An arginine stands at the heart of this site, carried on a helix, with greasy side chains beside it and lysines further out. It offers a binder positive charge and nonpolar surface at once. The target is uL18, a protein of the large ribosomal subunit, here from an archaeon; in the ribosome it binds 5S rRNA. The binder is a nanobody, a single antibody domain that makes its contacts mainly through three loops, CDR1 to CDR3.

Every structure and ranking here comes from computation, not from measurement, and only experiments could confirm them.

Target sequence: MKKTKTRISYHRKKSGKTNYKKRLALLKSQKDRLTIRRSNKYVMLQIIKYEPAGDKVLVSVSSSVLLRLGWKYSCKNIPACYLTGLLFGKTASEKKLKEAVLDLGLQTPIKGSRLYATLKGVVDSGLKVPCSEEVFPNEERITGKHISEKILKDFESIKTKITK

Starting nanobody: QVQLVEYGGGSVQAGGYLRLSCVASGSDDVFFEMGWYRQAPGKERELVASILMFGSPKYADSVKGRFTISRDNAKNTVYLQMNSLKPEDTAVYYCAAMSLSGRGWDYWGQGTQVTVSS

Structure prediction before any mutation:
Amino acid sequence: MKKTKTRISYHRKKSGKTNYKKRLALLKSQKDRLTIRRSNKYVMLQIIKYEPAGDKVLVSVSSSVLLRLGWKYSCKNIPACYLTGLLFGKTASEKKLKEAVLDLGLQTPIKGSRLYATLKGVVDSGLKVPCSEEVFPNEERITGKHISEKILKDFESIKTKITK
Amino acid sequence: QVQLVEYGGGSVQAGGYLRLSCVASGSDDVFFEMGWYRQAPGKERELVASILMFGSPKYADSVKGRFTISRDNAKNTVYLQMNSLKPEDTAVYYCAAMSLSGRGWDYWGQGTQVTVSS
Repeated sequence: MKKTKTRISYHRKKSGKTNYKKRLALLKSQKDRLTIRRSNKYVMLQIIKYEPAGDKVLVSVSSSVLLRLGWKYSCKNIPACYLTGLLFGKTASEKKLKEAVLDLGLQTPIKGSRLYATLKGVVDSGLKVPCSEEVFPNEERITGKHISEKILKDFESIKTKITK
Repeated sequence: QVQLVEYGGGSVQAGGYLRLSCVASGSDDVFFEMGWYRQAPGKERELVASILMFGSPKYADSVKGRFTISRDNAKNTVYLQMNSLKPEDTAVYYCAAMSLSGRGWDYWGQGTQVTVSS
């Protein structure tokens, strides 16, 4: 039996090499970076510009603002993440930002996840963020129809408020 | 370091008008929502009007049709045009703002007095 690549060996290679390659590519691109972070109750998006004196946050949006639009469900579920991404991209467009590159830091995202639901909203808003369409949740999950018809109705209402 | 400052308060006769403005400083960001609250003596502070960064004003029933809220995102300024004023509109008017990353009305002004004489 082949000695499995020990947990120590595999772990060091994976963590060190993968993170360094992604970080270096982002710095070389010189493009503004889109970050998506989760807190206990909310998701937060930012566009960050590198500057020698320290990074500058150009746009910052939290899913908590959905409550002001009448959202009454989790602010971290897939529909909320999508709506927050949509609002974020509209906000970025009004600040004349046209593109960004996704910077996940140390996150390892899963296809169909809340993170990719958030990104789908950003992309649908018209902000140019390179990504594969294969990573996004399907429409039923995005709208919350898989949860309930009440969520679907409220999702569409809030989506209309954002895009109006 | 965000600071909201109200302008335009004063005294007028019933049926008159006033225009309030509120200038936000200390932030380069557009606020998600800006609005006006008021508090009459012995009463709780109540929402008068609010407006989202992309429009969509809201009004209390008591002022609908008489007051108009607007905002200038480039100047981080919100306005309240108050027409057909009534003695019941007498109150301290407070400006409030909610950031796009906040969880509620994050910032409040110190208030400006509006007095409507019968």

Numbering runs sequentially along each chain as shown. The arginine is target Arg68. In the starting model, binder Glu33 forms a salt bridge with it, Phe32 lies against it and against target Val65, Leu69 and Leu87, and CDR3 runs along a target strand that includes Ser60, Val61 and Ser62. Each candidate below is compared with the incumbent, the best design so far.

## Trial 1: Leu100

What does a larger, aromatic side chain do in the middle of CDR3? The mutation is p.Leu100Phe. The incumbent's Leu100 nestles against target Val61, Leu87 and Thr91, and its backbone hydrogen-bonds with the backbone of target Ser62.

Result: The candidate ranks worse, and the incumbent stays. Phe100 keeps all of those contacts, but neighboring Ser101 loses target Met44 and Ser60, and Gly102 loses its backbone hydrogen bond to target Ser64. The bulkier ring probably disturbs the loop around it.

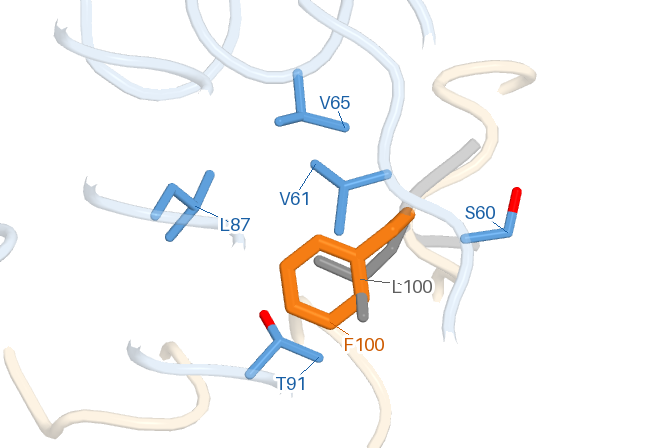
Close-up of p.Leu100Phe with the old side chain in gray, the new one in orange and target residues, including Val61, Leu87 and Thr91, in blue. Only one of the repeated predictions is pictured each time, with dashes for its possible hydrogen bonds; the description keeps to bonds found in a majority of the models.

## Trial 2: Glu33 and Ser50

Does the acid facing Arg68 need its full length? This candidate carries p.Glu33Asp in CDR1 and p.Ser50Asp in CDR2. Glu33 holds the salt bridge with target Arg68; Ser50 has no steady target contact.

Result: It ranks about level with the incumbent, which stays. Asp33 still pairs with Arg68, and Asp50 still finds no steady partner. Keeping the negative charge at position 33 probably matters more than its exact reach.

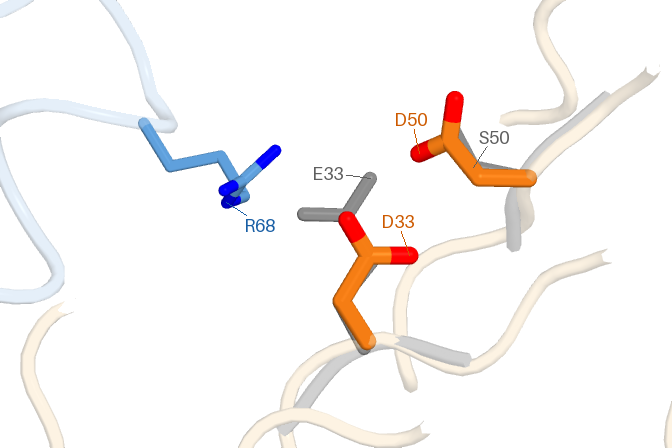
Close-up of p.Glu33Asp and p.Ser50Asp near target Arg68.

## Trial 3: Phe32, Leu100 and Ser101

How do three simultaneous changes across CDR1 and CDR3 fare? They are p.Phe32Gly, p.Leu100Ile and p.Ser101Gln. Phe32 covers target Val65, Arg68, Leu69 and Leu87; Leu100 sits on Val61, Leu87 and Thr91; Ser101 meets Met44 and Ser60.

Result: The candidate ranks far worse, so nothing is carried forward. The model cannot place it reliably, which leaves no new contacts to read. Glycine has no side chain to cover the nonpolar patch, a likely handicap, but the three effects cannot be separated.

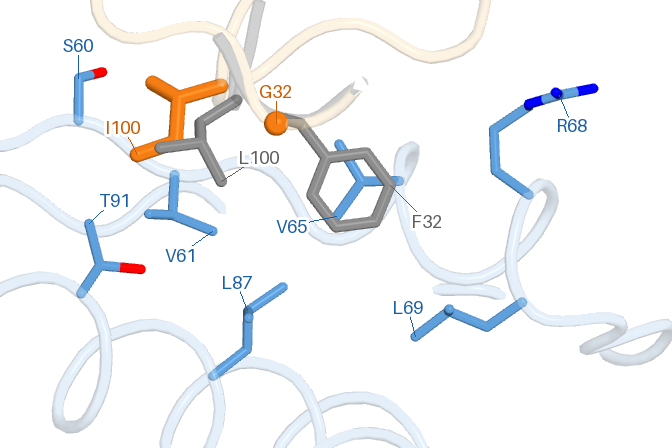
Close-up of p.Phe32Gly and p.Leu100Ile, laid onto the earlier design's pose, near target Val65, Leu69 and Leu87.

## Trial 4: Asp29 and Val30

Can the tip of CDR1 make more of the target's Glu94 and Lys95? The mutations are p.Asp29Glu and p.Val30Ile. Asp29 forms a salt bridge with target Lys95, while Val30 has no steady contact.

Result: The pair ranks better and becomes the new incumbent, with both mutations carried forward. Ile30 now rests on target Glu94 and Lys95. Glu29 has only a marginal contact with Lys95, but the unchanged Asp28 takes up a salt bridge and a backbone hydrogen bond to that lysine, and Phe54 gains target Leu69. Isoleucine's extra nonpolar surface may help, though the two mutations were not tested apart.

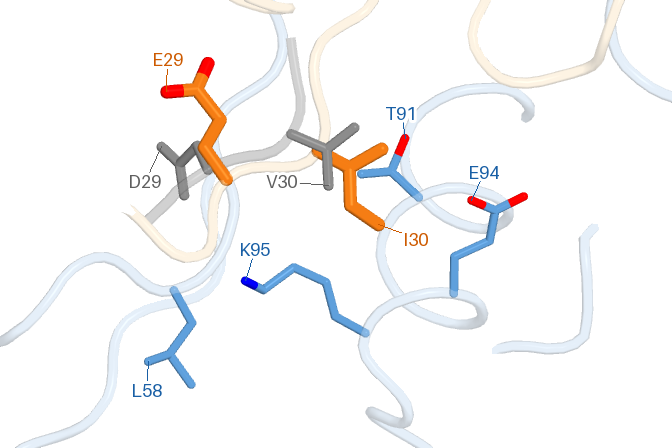
Close-up of p.Asp29Glu and p.Val30Ile near target Glu94 and Lys95.

## Trial 5: Ile30, Phe54 and Lys58

What do three fairly conservative swaps add up to? The candidate combines p.Ile30Leu, p.Phe54Tyr and p.Lys58Arg. Ile30 touches target Glu94 and Lys95; Phe54 covers Leu69, Leu87, Lys161 and Ile162; Lys58 sits near Arg68, a like charge.

Result: It ranks far worse, and the incumbent stays. Leu30 keeps only Glu94, Tyr54 settles on Leu87 and Lys90, and Arg58 remains near a like charge. Tyrosine's polar hydroxyl may suit the greasy patch poorly, but the blame cannot be assigned.

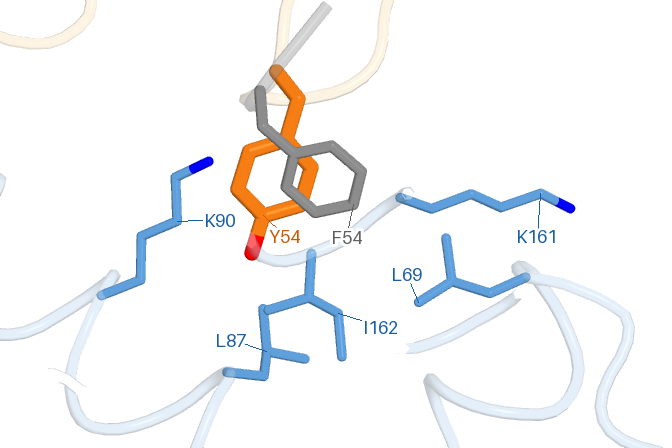
Close-up of p.Phe54Tyr near target Leu69, Leu87, Lys90, Lys161 and Ile162.

## Trial 6: Ile30, Ser99 and Arg103

What if CDR1 loses a little bulk while CDR3 swaps a positive charge for a negative one? The mutations are p.Ile30Val, p.Ser99Gly and p.Arg103Asp. Ile30 touches target Glu94 and Lys95, Ser99 only grazes Val65, and Arg103 lies against Tyr42.

Result: This combination is predicted to impair binding severely, and it is dropped. Val30 shifts to target Thr91 and Lys95, Gly99 still grazes Val65, and Asp103 loses Tyr42 for a slight touch on Ser64. Aspartate is probably too short to cover the tyrosine, though its share of the loss is unknown.

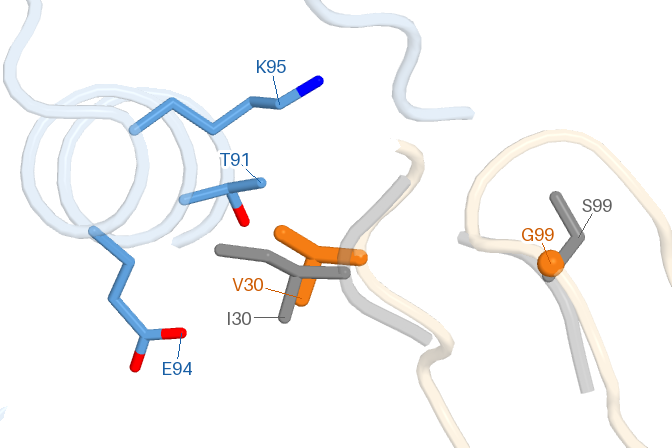
Close-up of p.Ile30Val and p.Ser99Gly near target Thr91, Glu94 and Lys95.

## Trial 7: Glu33, Leu52 and Leu100

Could large or nonpolar side chains replace the charge at the center? Here come p.Glu33Ile, p.Leu52Tyr and p.Leu100Trp. Glu33 pairs with target Arg68, Leu52 lightly meets Leu69, and Leu100 sits on Val61, Leu87 and Thr91.

Result: The candidate ranks far worse, and the incumbent holds. The nanobody adopts a different pose: Trp100 moves to target Leu69, Lys161 and Ile162, with a backbone hydrogen bond to Lys161, while Ile33 and Tyr52 have no steady contacts. Isoleucine cannot answer Arg68's charge, a plausible part of the loss.

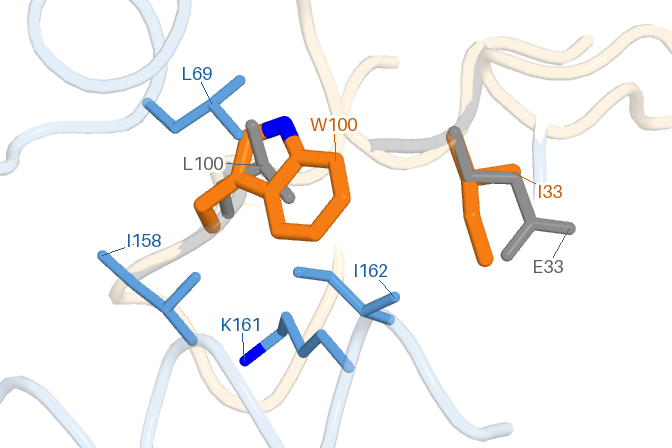
Close-up of p.Glu33Ile and p.Leu100Trp, with the old binder laid onto the new pose, near target Leu69, Lys161 and Ile162.

## Trial 8: Lys58, Arg103 and Trp105

Do more tyrosines help at the edge of CDR3? The candidate has p.Lys58Arg, p.Arg103Tyr and p.Trp105Tyr. Lys58 is near the like-charged target Arg68, Arg103 covers Tyr42, and Trp105 touches Arg68 only lightly.

Result: It ranks worse, and the incumbent stays. Tyr103 keeps Tyr42 and adds target Ser64, while positions 58 and 105 look much as before. These contacts do not explain the drop.

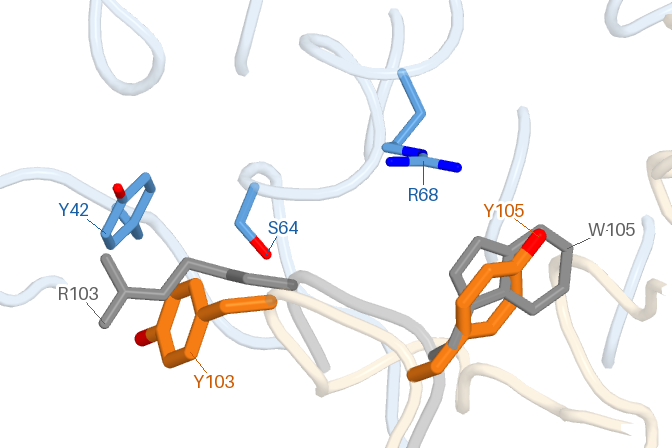
Close-up of p.Arg103Tyr and p.Trp105Tyr near target Tyr42, Ser64 and Arg68.

## Trial 9: Phe54

How much rests on the CDR2 phenylalanine? The single mutation p.Phe54Ala tests it. Phe54 spreads over target Leu69, Leu87, Lys161 and Ile162.

Result: Binding is predicted to be far weaker, and the incumbent remains. Ala54 makes only faint contact with target Lys161, Ile162 and Lys164. Its small side chain most likely leaves nonpolar surface uncovered.

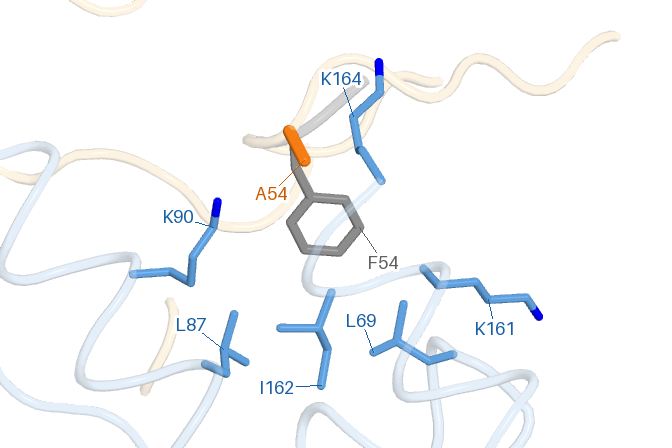
Close-up of p.Phe54Ala near target Leu69, Leu87, Lys161 and Ile162.

## Trial 10: Leu52

Is a more flexible nonpolar side chain useful beside Phe54? The mutation is p.Leu52Met. Leu52 has a slight contact with target Leu69.

Result: The ranking is essentially unchanged, so the incumbent keeps its leucine. Met52 rests more fully on target Arg68 and Leu69, yet earns no visible gain. The two side chains are similar in size and polarity, which may be why they look interchangeable.

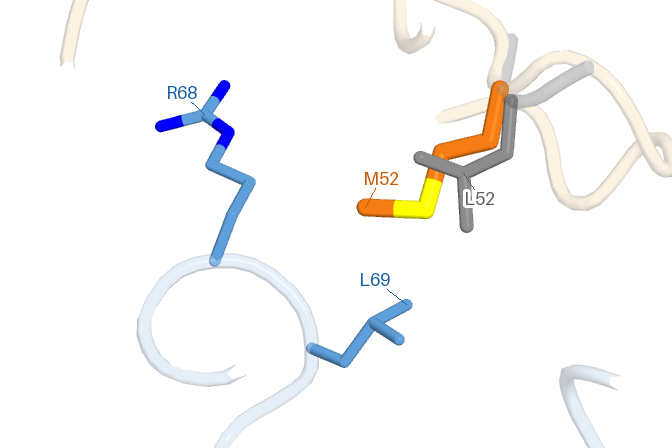
Close-up of p.Leu52Met near target Arg68 and Leu69.

## Trial 11: Glu33 and Ser101

What follows from removing one charge and adding another? The mutations are p.Glu33Leu and p.Ser101Arg. Glu33 bridges to target Arg68, and Ser101 sits on Met44 and Ser60.

Result: The candidate ranks far worse, leaving the incumbent in place. Its pose is too uncertain to read contacts from. Losing the acid opposite Arg68 is a likely cost, but this pair cannot show how much Arg101 contributes.

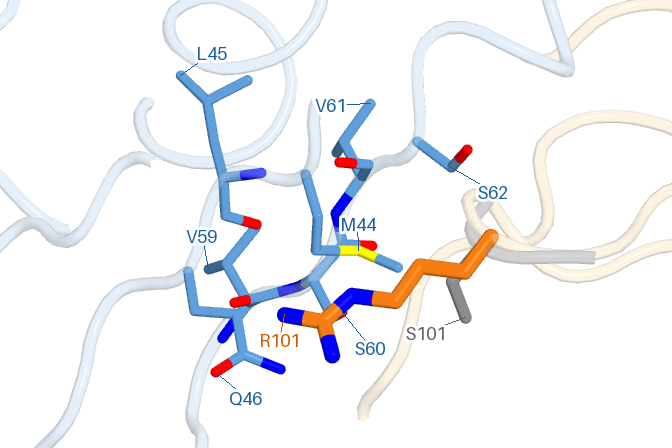
Close-up of p.Ser101Arg, laid onto the earlier design's pose, near target Met44, Ser60, Val61 and Ser62.

## Trial 12: Ser101

And a much smaller change at the same CDR3 position? The mutation is p.Ser101Thr. Ser101 touches target Met44 and Ser60.

Result: The candidate ranks better and becomes the incumbent, carrying Thr101 forward. Thr101 keeps both contacts and adds target Val61 and Ser62; elsewhere, Leu52 settles on Leu69 and Met98 on Val65. Threonine's extra methyl probably provides nonpolar surface without giving up the hydroxyl.

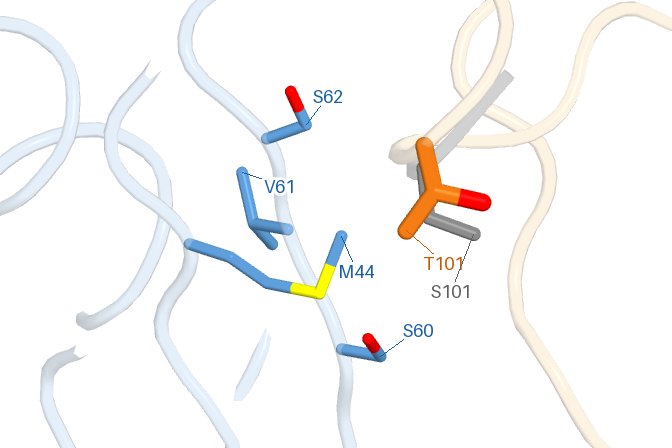
Close-up of p.Ser101Thr near target Met44, Ser60, Val61 and Ser62.

## Trial 13: Ser56, Met98 and Gly104

What happens with two new acids and an aromatic ring? The mutations are p.Ser56Asp, p.Met98Tyr and p.Gly104Asp. Ser56 hydrogen-bonds to target Lys164, Met98 lies on Val65 and Arg68, and Gly104 has no steady contact.

Result: The trio is predicted to improve binding, and all three mutations join the incumbent. Asp56 only brushes target Lys161, Tyr98 keeps Arg68 but not Val65, and Asp104 has no steady partner. The contacts do not account for the gain; added negative charge near a basic surface may help.

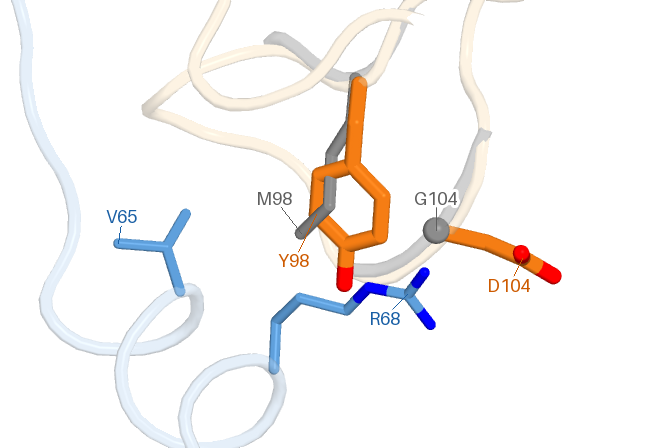
Close-up of p.Met98Tyr and p.Gly104Asp near target Val65 and Arg68.

## Trial 14: Ile30, Tyr98 and Leu100

Can charges take over from nonpolar and aromatic side chains? The candidate carries p.Ile30Lys, p.Tyr98Glu and p.Leu100Met. Ile30 touches target Glu94 and Lys95, Tyr98 rests on Arg68, and Leu100 fits against Val61, Leu87 and Thr91.

Result: It ranks far worse, and the incumbent stays. No dependable pose emerges, so the new contacts are unknown. Lys30 would face a like charge at Lys95, one possible problem among three changes.

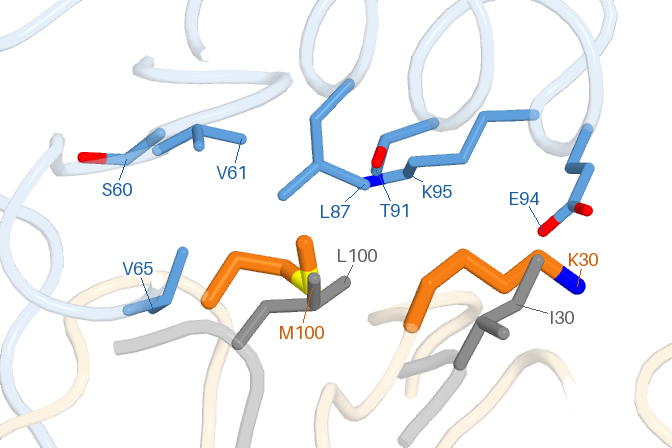
Close-up of p.Ile30Lys and p.Leu100Met near target Val61, Leu87, Glu94 and Lys95.

## Trial 15: Ser50

Would a second glutamate help hold Arg68? The mutation is p.Ser50Glu. Ser50 has only a slight contact with target Arg68.

Result: The candidate ranks far worse, so Ser50 stays. The model gives no trustworthy placement, and the contacts cannot say why. Opposite charge near the arginine is evidently not enough by itself.

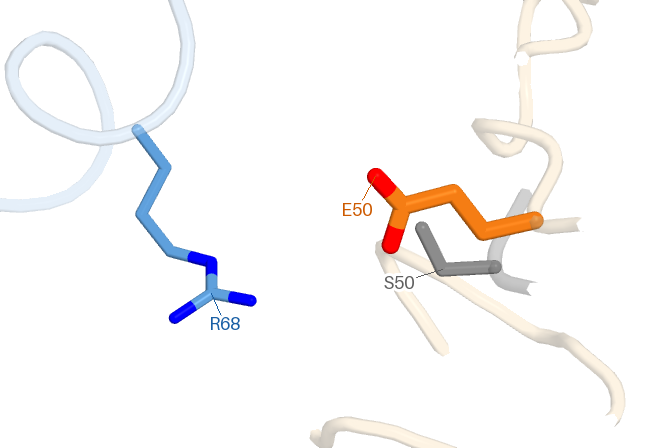
Close-up of p.Ser50Glu near target Arg68.

## Trial 16: Phe54

Can a smaller, more polar ring do phenylalanine's job? The mutation is p.Phe54His. Phe54 covers target Leu69, Leu87, Lys90 and Lys161.

Result: The candidate ranks worse, and the incumbent keeps Phe54. His54 holds on to Lys90 alone. Its polarity probably makes it a poorer match for the leucines.

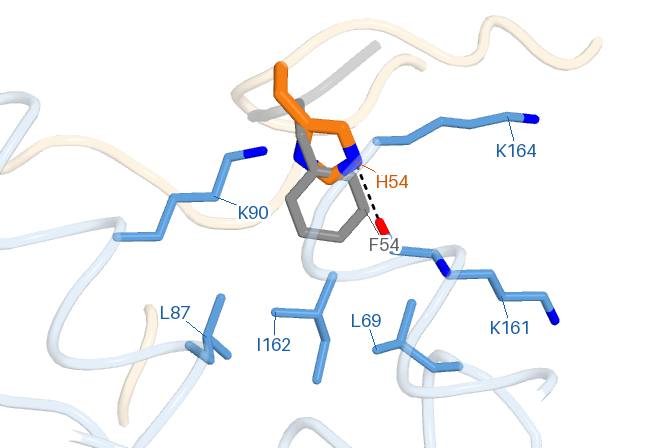
Close-up of p.Phe54His near target Leu69, Leu87, Lys90 and Lys161.

## Trial 17: Glu33

What does the central acid contribute on its own? The mutation is p.Glu33Leu, alone. Glu33 forms the salt bridge with target Arg68.

Result: Predicted binding is far worse, and the incumbent stands. Leu33 has no steady contact; Thr101 loses target Val61 and Ser62, and Gly102 loses its backbone hydrogen bond to Ser64. Leucine cannot balance Arg68's charge, which probably underlies the loss.

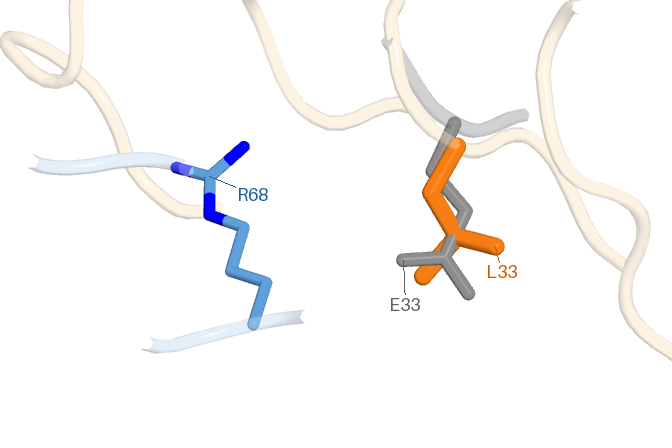
Close-up of p.Glu33Leu near target Arg68.

## The final design

The overall best is the incumbent from trial 13, with p.Asp29Glu, p.Val30Ile, p.Ser56Asp, p.Met98Tyr, p.Ser101Thr and p.Gly104Asp. It ranks far better than the starting design, and its modelled interface is confident.

Final nanobody: QVQLVEYGGGSVQAGGYLRLSCVASGSDEIFFEMGWYRQAPGKERELVASILMFGDPKYADSVKGRFTISRDNAKNTVYLQMNSLKPEDTAVYYCAAYSLTGRDWDYWGQGTQVTVSS

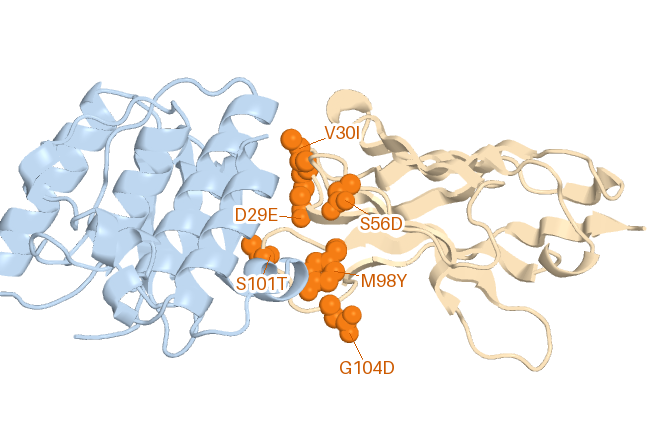
The whole final complex, with the target in pale blue, the binder in pale orange and the side chains that differ from the start as orange spheres.

## What this target wants from a binder

The predictions favor an acid at position 33, opposite target Arg68. Aspartate held level there alongside a second change, while leucine alone was very costly. More acid is not automatically better: Glu50 alone also ranked far worse.

Position 54 favors phenylalanine, large and nonpolar, over target Leu69 and Leu87. Alanine and histidine each lost ground alone, and tyrosine did so in company. Phe32 covers the same patch, but its only replacement came in a bundle.

In CDR3, leucine looks best at position 100: phenylalanine ranked worse alone, and isoleucine, tryptophan and methionine appeared only in losing combinations. Threonine suits position 101, where a small side chain with a methyl and a hydroxyl meets the target strand. Leucine and methionine seem equally good at position 52.

Other lessons are softer. Ile30 and Tyr98 arrived in winning combinations, as did the acids at 56 and 104, so their separate value is unknown. Arg103 is best left alone for now, since both replacements sat in losing groups. What the predictions advise against most clearly is removing the charge facing Arg68 or shrinking the side chain at position 54.